# Mutating a nanobody against a copper chaperone

The target was a copper chaperone from Hyphomicrobiales, or possibly one domain of it.

Target sequence: MCSCQQHSTTASAVTPTPGGAVSFRVEDMACGHCAGAIKQAVEGKVPGTSVTADPGSKLVSVEGSADVAAIRSAISTAGYTPGEELVD

Starting nanobody, numbered sequentially like the target: QLQLVESGGGLVQAGGSLRLSCTASGSTRSEGWFRQGPGKEREFVAYIFVRSGRTYYADSVKGRFTISRDNAKNTLYLQMNSLKSEDTAVYYCAAEGAYPPYYLVWGKGTRVTVSS

The two are predicted to dock like this:
């Protein structure tokens, strides 16, 4: 659980990428700060990815990589629990 | 600009059934249903990928709810059977557009009340 008290600012700029997305249910992503931390962690550890993390849906969508294991690891290392993968 | 309009909510007795609809104004690549009960956080209900038809469900609704879509009408459905009082919520459809930039767009919701 993150320390999400003040604001729900989500300043996510989505970079267009081709290809399919993989999404993860991350139920402990409670606010915009959590979403930002997840985005930074995945994009940093899995280069070439573009992440949209949405606290309203508890979904983390990742473009630009099929490496599910690396993405799950990045989310875990950031302190969050990656749940079910929604794969097209 | 992608827009989503839900319909089909209402009052239904426990054990009953209801079908929700969501019509999208443009092409989508994935769509889902979420719900928010009184005093609760919005929660995942069901999700479908437009291309593959693959579906996913929250454990609390598996076996009772079915997500589907009519590609010709660009309309998403949620068939809700064996309704319980804990299914009472505002139900939202959400979707990602088929083309970049990708982000989740939300409908305004349709209310479902399950009376006992």
């Amino acid at each position: 659980m993150c320390s999400c008290q003040q604001h729900s600012t989500t300043a996510s700029a989505v970079t267009p990428t081709p290809g399919g997305a993989v999404s993860f249910r991350v139920e402990d992503m409670a606010c915009g700060h959590c979403a930002g931390a997840i985005k930074q962690a995945v994009e940093g550890k899995v280069p070439g990815t573009s992440v949209t993390a949405d606290p309203g849906s508890k979904l983390v969508s990742v473009e630009g990589s099929a490496d599910v294991a690396a993405i799950r690891s990045a989310i875990s290392t950031a302190g969050y629990t990656p749940g079910e993968e929604l794969v097209d | 600009q992608l827009q989503l309009v839900e319909s089909g909510g209402g009052l239904v007795q426990a054990g009953g059934s209801l079908r929700l609809s969501c019509t999208a104004s443009g092409s989508t690549r994935s769509e889902g249903w979420f719900r928010q009960g009184p005093g609760k956080e919005r929660e995942f209900v069901a999700y479908i990928f437009v291309r593959s038809g693959r579906t996913y469900y929250a454990d609390s609704v598996k076996g009772r709810f079915t997500i589907s879509r009519d590609n010709a009408k660009n309309t998403l459905y949620l068939q809700m059977n064996s309704l319980k009082s804990e299914d009472t919520a505002v139900y939202y459809c959400a979707a990602e557009g088929a083309y970049p930039p990708y982000y989740l767009v939300w409908g305004k919701g349709t209310r479902v009340t399950v009376s006992s």

All structures and binding effects here are computed predictions, not experimental findings.

## Phe49 to Val, Tyr56 to Leu

The binder's Phe49 lay against target Leu86, Val87 and Asp88, while its Tyr56 touched Leu86 and hydrogen-bonded to the Val87 backbone. This mutant's predicted classification was strongly affinity-reducing. It could not be placed reliably, perhaps because the smaller side chains covered less of the target's tail.

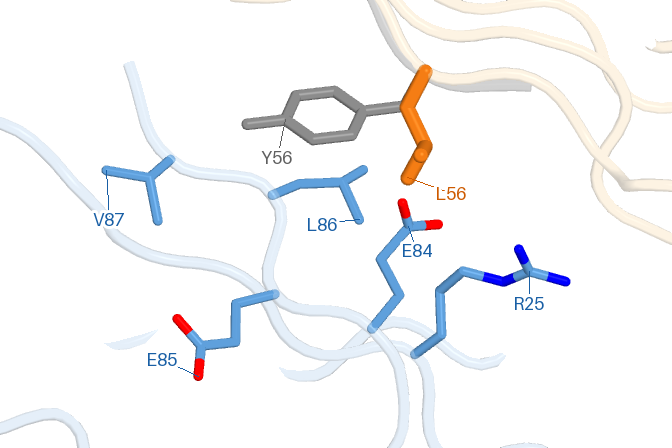
Tyr56 to Leu overlaid on the parent pose near target Leu86 and Val87, with the old side chain gray, the new one orange and target residues blue. Each close-up shows one of several predicted models, with close polar atoms joined by dashes; only those that persist from model to model count as bonds in the text.

## Arg54 to Val, Tyr56 to Leu

Both original binder residues hydrogen-bonded to the backbone of target Val87. There was reason to expect that these mutations made binding much weaker. No dependable complex emerged. Neither new side chain can form hydrogen bonds, which may have left the tail unanchored.

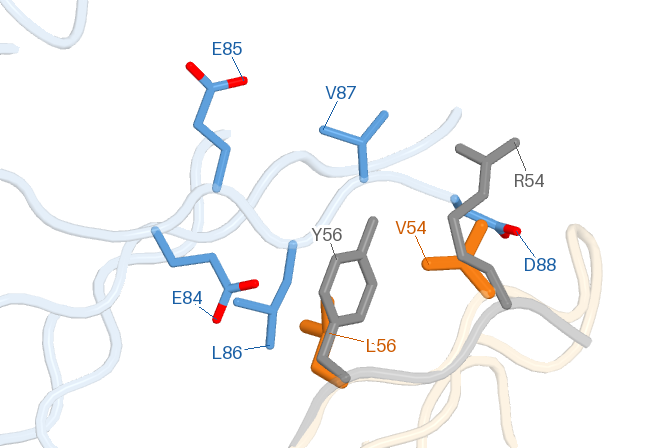
Arg54 to Val and Tyr56 to Leu overlaid on the parent pose, beside target Glu84 through Asp88.

## Arg54 to Asn, Leu104 to Phe

The binder's Arg54 held the target's Val87 backbone, and its Leu104 grazed target Asp54 and Ser57. These mutations reinforced the modelled interaction, and the mutant became the parent sequence, the base for further changes.

Asn54 kept the backbone bond, while Phe104 spread over target Thr52, Asp54 and Leu59. Elsewhere, binder Glu96 gained a hydrogen bond to target Ser61, and binder Glu41 lost its salt bridge to target Lys58. Either the broader ring or the shorter, less flexible hydrogen-bonding side chain could have helped.

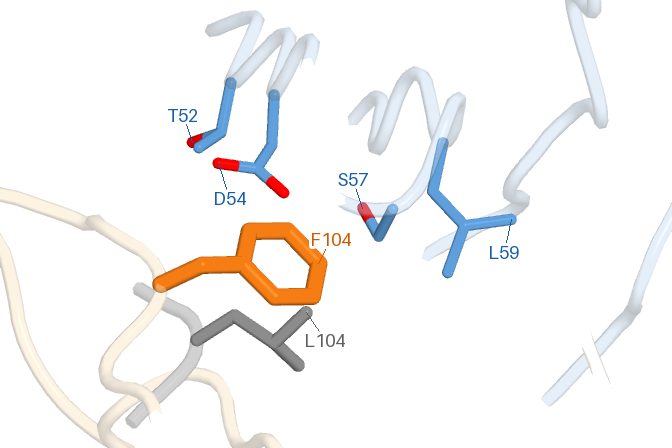
Leu104 to Phe beside target Thr52, Asp54, Ser57 and Leu59.

## Arg51 to Tyr, Tyr103 to Arg

Binder Arg51 formed a salt bridge with target Asp88, and binder Tyr103 brushed target Thr52. The mutant fell far short of the parent sequence in predicted binding. Its placement was uncertain, possibly because tyrosine offered no positive charge to the acidic tail.

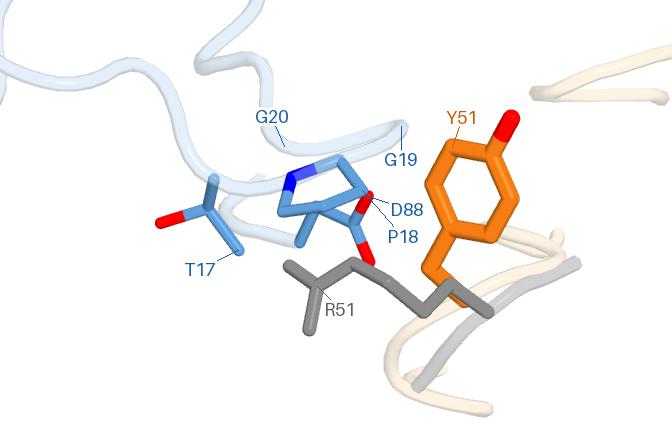
Arg51 to Tyr overlaid on the parent pose, near target Thr17 through Gly20 and Asp88.

## Arg29 to Ser, Tyr103 to Phe

The binder's Arg29 paired with target Glu63, while its Tyr103 only skimmed target Thr52. With these mutations, computed binding came out much weaker. No trustworthy pose was found. Losing the salt bridge seemed a likelier cause than losing a peripheral hydroxyl, though the two were not separated.

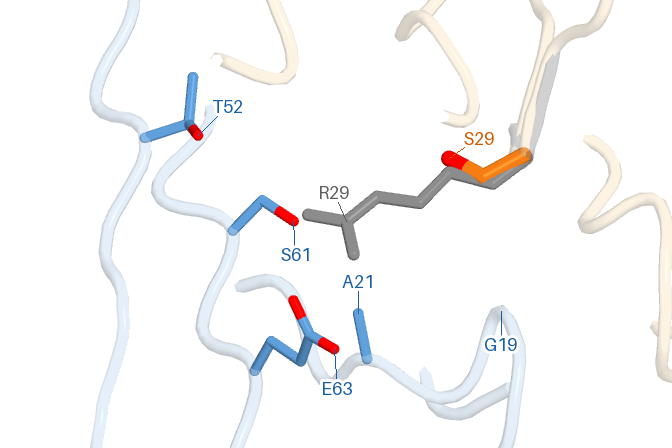
Arg29 to Ser overlaid on the parent pose, near target Ser61 and Glu63.

## Phe49 to Asn, Arg51 to Phe

Binder Phe49 covered target Leu86 through Asp88, and binder Arg51 countered the charge of Asp88. The pair was predicted to be highly detrimental to binding. The geometry was unresolved, but giving up both a nonpolar contact and a charge pair plausibly released the tail.

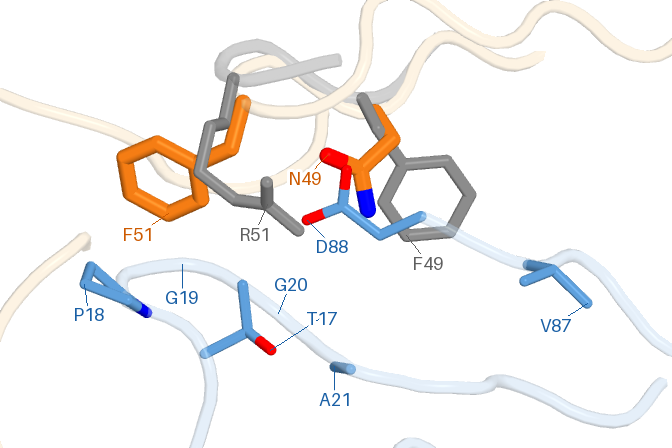
Phe49 to Asn and Arg51 to Phe overlaid on the parent pose, near target Val87 and Asp88.

## Phe49 to Met, Glu96 to Thr

The binder's Phe49 rested on the target's tail, and its Glu96 hydrogen-bonded to target Thr52 and Ser61. The prediction classed this mutant as sharply affinity-reducing.

Met49 kept the same partners, but Thr96 made no lasting contact and the binder shifted. Its Arg29 left target Glu63 for Ala21, Ser23 and Asp88, while its Phe44 came off target Leu86. Threonine may have been too short to reach the target's strands, or methionine too flexible to hold the pose.

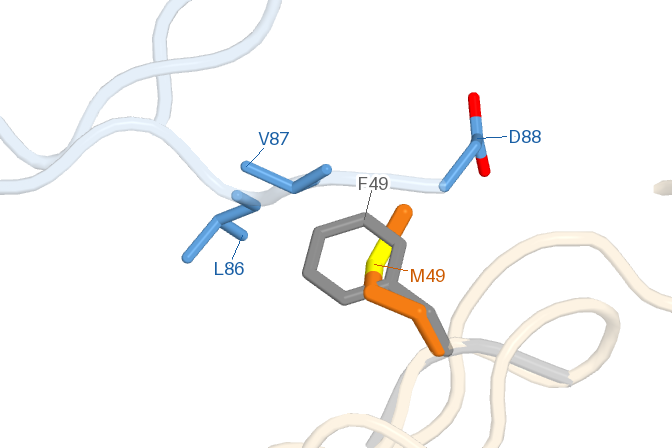
Phe49 to Met beside target Leu86, Val87 and Asp88, with the parent overlaid on the new pose.

## Ser52 to Asn

Binder Ser52 nestled against target Asp88, hydrogen-bonding through both backbone and side chain. There were grounds to expect far weaker binding from this mutation alone. No reliable arrangement emerged, suggesting that the site needed serine's compact hydroxyl and could not accommodate a longer amide.

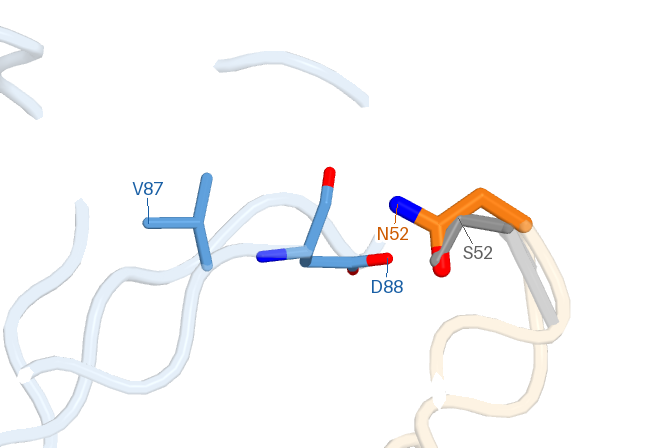
Ser52 to Asn overlaid on the parent pose, beside target Val87 and Asp88.

## Phe49 to Trp, Arg51 to Leu

Binder Phe49 and Arg51 met the target's tail through packing and a salt bridge, respectively. Their replacement severely undermined the predicted interaction, leaving no credible pose. Tryptophan may have crowded the tail, and leucine could not pair with target Asp88.

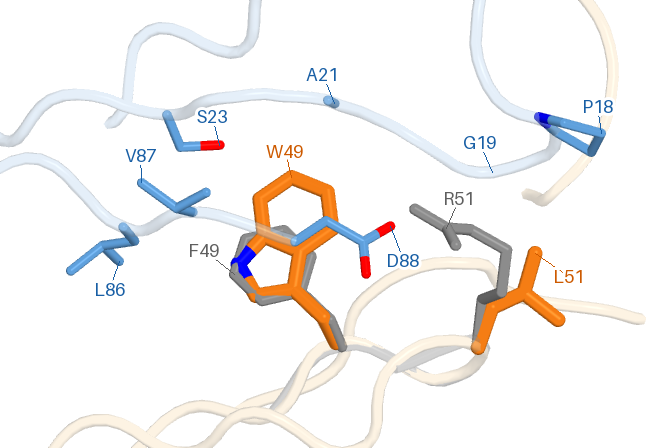
Phe49 to Trp and Arg51 to Leu overlaid on the parent pose, near target Leu86 through Asp88.

## Arg51 to His, Phe104 to His

The binder's Arg51 bridged to target Asp88, and its Phe104 covered target Thr52, Asp54 and Leu59. This mutant badly underperformed the parent sequence in modelled binding. Its contacts could not be assigned, but histidine, mostly uncharged yet polar, probably supplied neither arginine's charge nor a greasy surface.

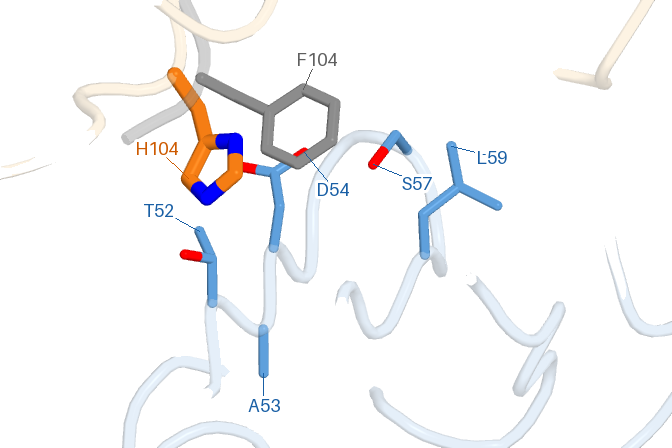
Phe104 to His overlaid on the parent pose, near target Thr52, Asp54 and Leu59.

## Arg29 to His, Asn54 to His

Binder Arg29 paired with target Glu63, and binder Asn54 bonded to the target's Val87 backbone. With the two histidines, predicted binding came out far weaker. The model settled on no clear complex, perhaps because the rings lacked arginine's reach and asparagine's bonding geometry.

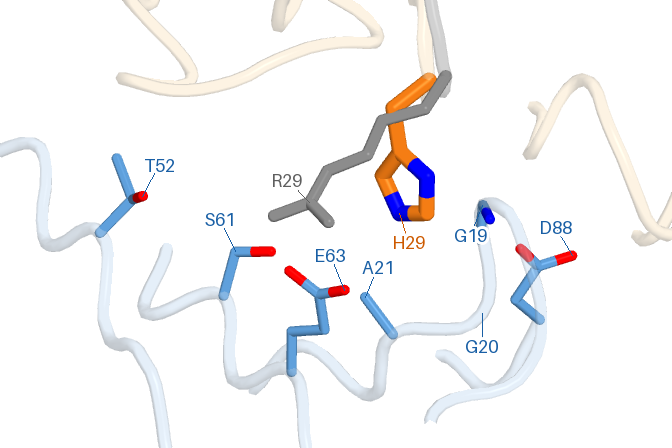
Arg29 to His overlaid on the parent pose, near target Ser61, Glu63 and Asp88.

## Phe49 to Tyr, Tyr56 to Val

Both binder rings touched target Leu86, and Tyr56 also bonded to the target's Val87 backbone. The mutations were expected to be very harmful to binding. No dependable pose resulted. Valine's lack of a ring and hydroxyl could explain this, so the effect of Tyr49 remained unknown.

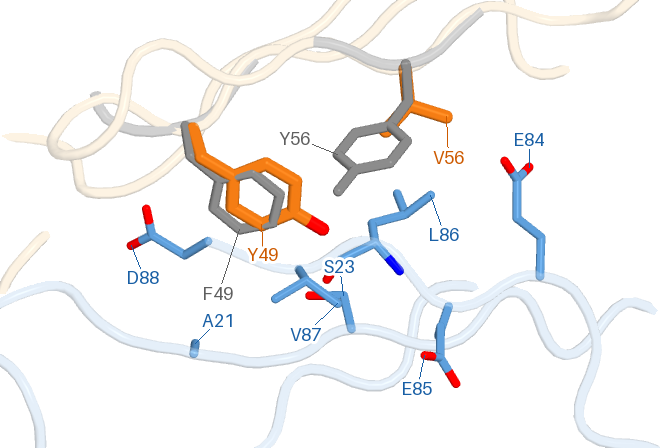
Phe49 to Tyr and Tyr56 to Val overlaid on the parent pose, beside target Glu84 through Asp88.

## Glu96 to Leu

Binder Glu96 hydrogen-bonded to Thr52 and Ser61 on the target's strands. This mutant was classified as affinity-enhancing in the prediction and became the parent sequence.

Leu96 gave up those bonds and leaned against target Thr52. It probably suited threonine's methyl group, while removing a negative charge that was costly to bury and lay near target Glu63.

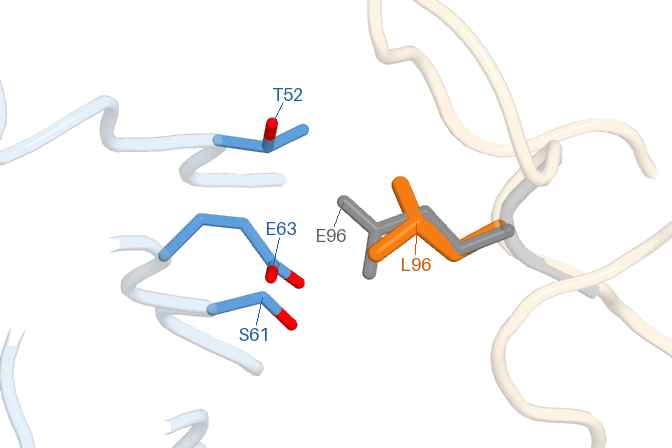
Glu96 to Leu beside target Thr52, Ser61 and Glu63.

## Asn54 to Tyr, Tyr103 to Trp

The binder's Asn54 held the target's Val87 backbone, and its Tyr103 lightly touched target Thr52. There was reason to expect much weaker binding from this pair.

Tyr54 traded the bond for packing against target Asp88, and binder Ser52 lost its packing and backbone bond there. Trp103 remained marginal, binder Phe104 lost target Thr52, and binder Pro100 picked up target Pro16. The bulkier residues may have disturbed their neighbors.

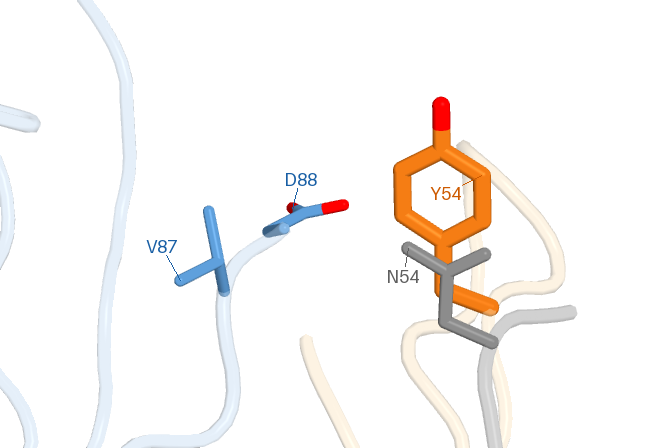
Asn54 to Tyr beside target Val87 and Asp88.

## Arg51 to Ala, Phe104 to Leu

Binder Arg51 paired with target Asp88, while binder Phe104 spanned target Thr52, Asp54 and Leu59. Owing to these mutations, the computed interaction was weakened.

Ala51 scarcely reached Asp88, and Leu104 retained only Asp54. The backbone of binder Tyr102 gained a hydrogen bond to target Thr52, apparently too little to offset the lost salt bridge and packing.

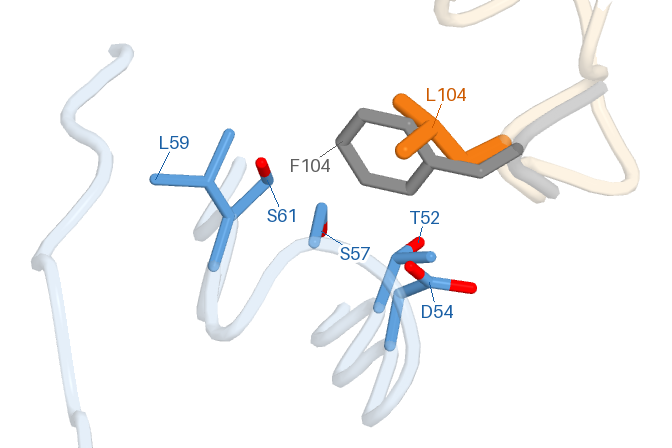
Phe104 to Leu beside target Thr52, Asp54 and Leu59.

## Gly97 to Pro, Tyr99 to Asp

Neither binder residue contacted the target consistently. The nanobody carrying both mutations outperformed the parent sequence in predicted binding and replaced it.

The new residues made no steady contact either, but binder Tyr102 exchanged packing against target Glu63 for a backbone hydrogen bond to target Thr52. The contacts did not clearly explain the gain, although proline may have stiffened the loop.

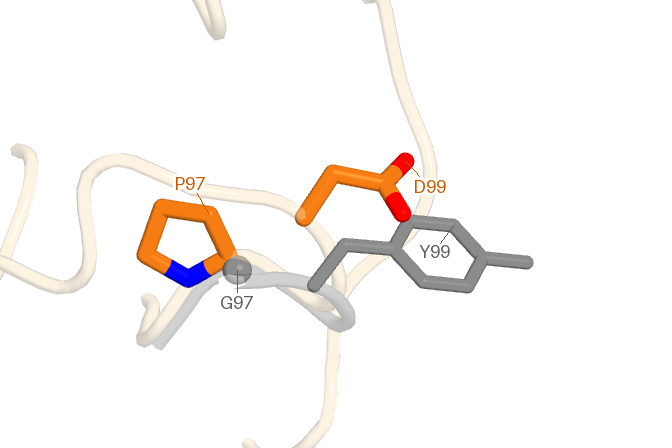
Gly97 to Pro and Tyr99 to Asp, with no target residue close enough to draw.

## Tyr103 to Ala, Phe104 to Leu

The binder's Tyr103 grazed target Thr52, and its Phe104 lay across target Thr52, Asp54 and Leu59. With these mutations, modelled binding came out about equal to that of the parent sequence, which was retained.

Ala103 still grazed Thr52, while Leu104 packed only against Asp54. Neither ring seemed essential in this background, unless opposing effects canceled. That also pointed to Arg51 to Ala as the likelier cause of the earlier decline involving Leu104.

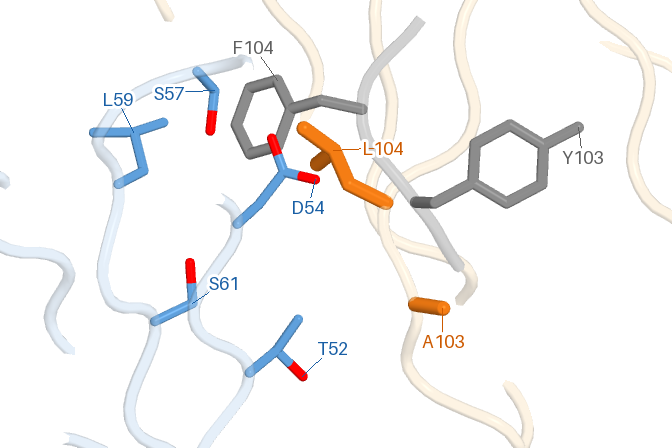
Tyr103 to Ala and Phe104 to Leu near target Thr52, Asp54 and Leu59.

## Asn54 to Val, Tyr56 to Ile

Both binder residues hydrogen-bonded to the target's Val87 backbone, with Tyr56 also touching target Leu86. The pair was predicted to be strongly detrimental to binding. No convincing complex formed, presumably because hydrocarbon side chains could not satisfy the backbone's polar groups.

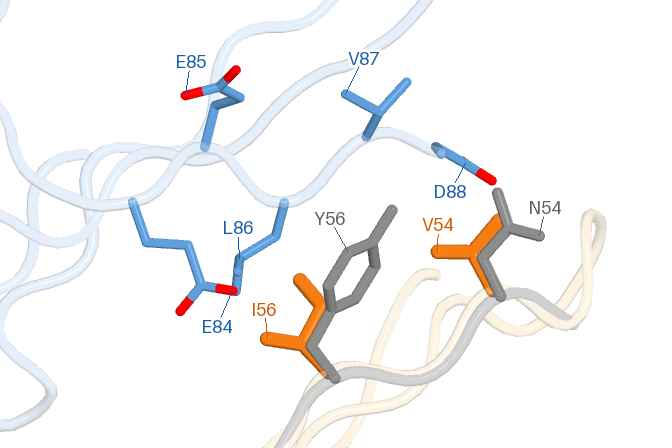
Asn54 to Val and Tyr56 to Ile overlaid on the parent pose, beside target Glu84 through Asp88.

## Tyr47 to Val, Leu96 to Asn

Binder Tyr47 rested against target Leu59 and Leu86, and binder Leu96 against target Thr52. The computed classification was strongly affinity-reducing.

Val47 hardly reached Leu86, Asn96 had no stable partner, and the pose moved. Binder Tyr103 settled onto target Thr52, but binder Tyr102 lost its bond there and binder Arg29 lost its packing against target Glu63. Reduced nonpolar contact at both mutated sites was a plausible cause.

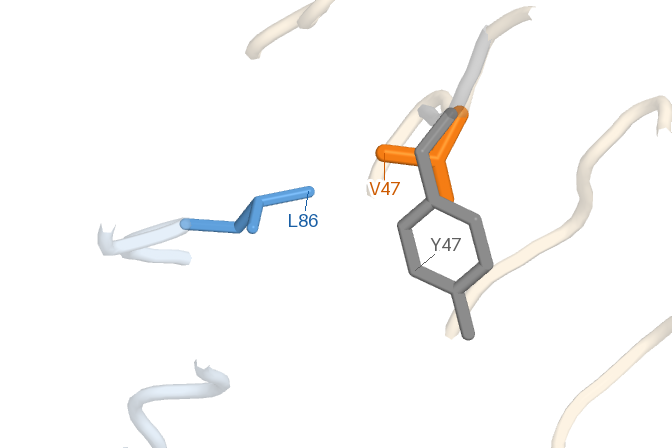
Tyr47 to Val beside target Leu86, with the parent overlaid on the new pose.

## What this target wants from a binder

The best design carried Arg54 to Asn, Glu96 to Leu, Gly97 to Pro, Tyr99 to Asp and Leu104 to Phe. Its predicted binding was far better than the starting nanobody's, with a confidently modelled interface.

Final sequence: QLQLVESGGGLVQAGGSLRLSCTASGSTRSEGWFRQGPGKEREFVAYIFVRSGNTYYADSVKGRFTISRDNAKNTLYLQMNSLKSEDTAVYYCAALPADPPYYFVWGKGTRVTVSS

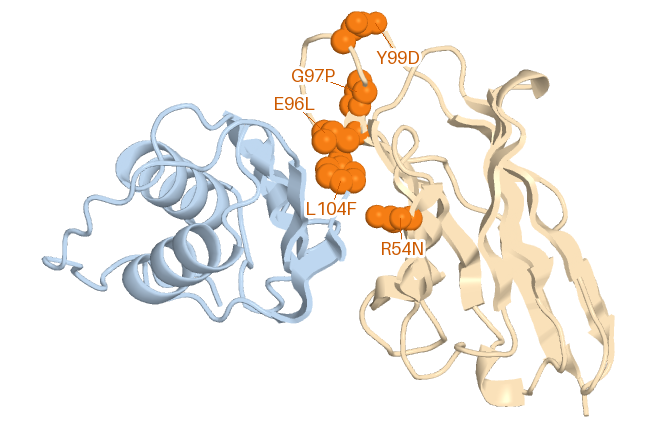
The final complex, with the target pale blue, the binder pale orange and mutated side chains as orange spheres.

The predictions favored a close fit around the target's tail. Binder Phe44, Tyr47, Phe49 and Tyr56 supplied aromatic surfaces for target Leu86, while binder Asn54 and Tyr56 hydrogen-bonded to the target's Val87 backbone. Target Asp88 was best served by a positive Arg51 and a small, polar Ser52 on the binder.

Across the target's strands, the favored binder paired Arg29 with Glu63 and placed nonpolar Leu96 against Thr52, while its Phe34 and Trp106 met the target loop at Ser57. Binder position 104 suited a hydrophobic residue: phenylalanine, or leucine when accompanied by Ala103. Pro97 and Asp99 were favored together despite making no steady contact.

The predictions argued against enlarging binder Ser52 to asparagine. They also disfavored every mutant that replaced Arg29, Tyr47, Phe49, Arg51 or Tyr56, or gave up the hydrogen bond at position 54, although those mutations came in pairs and their individual costs remained uncertain.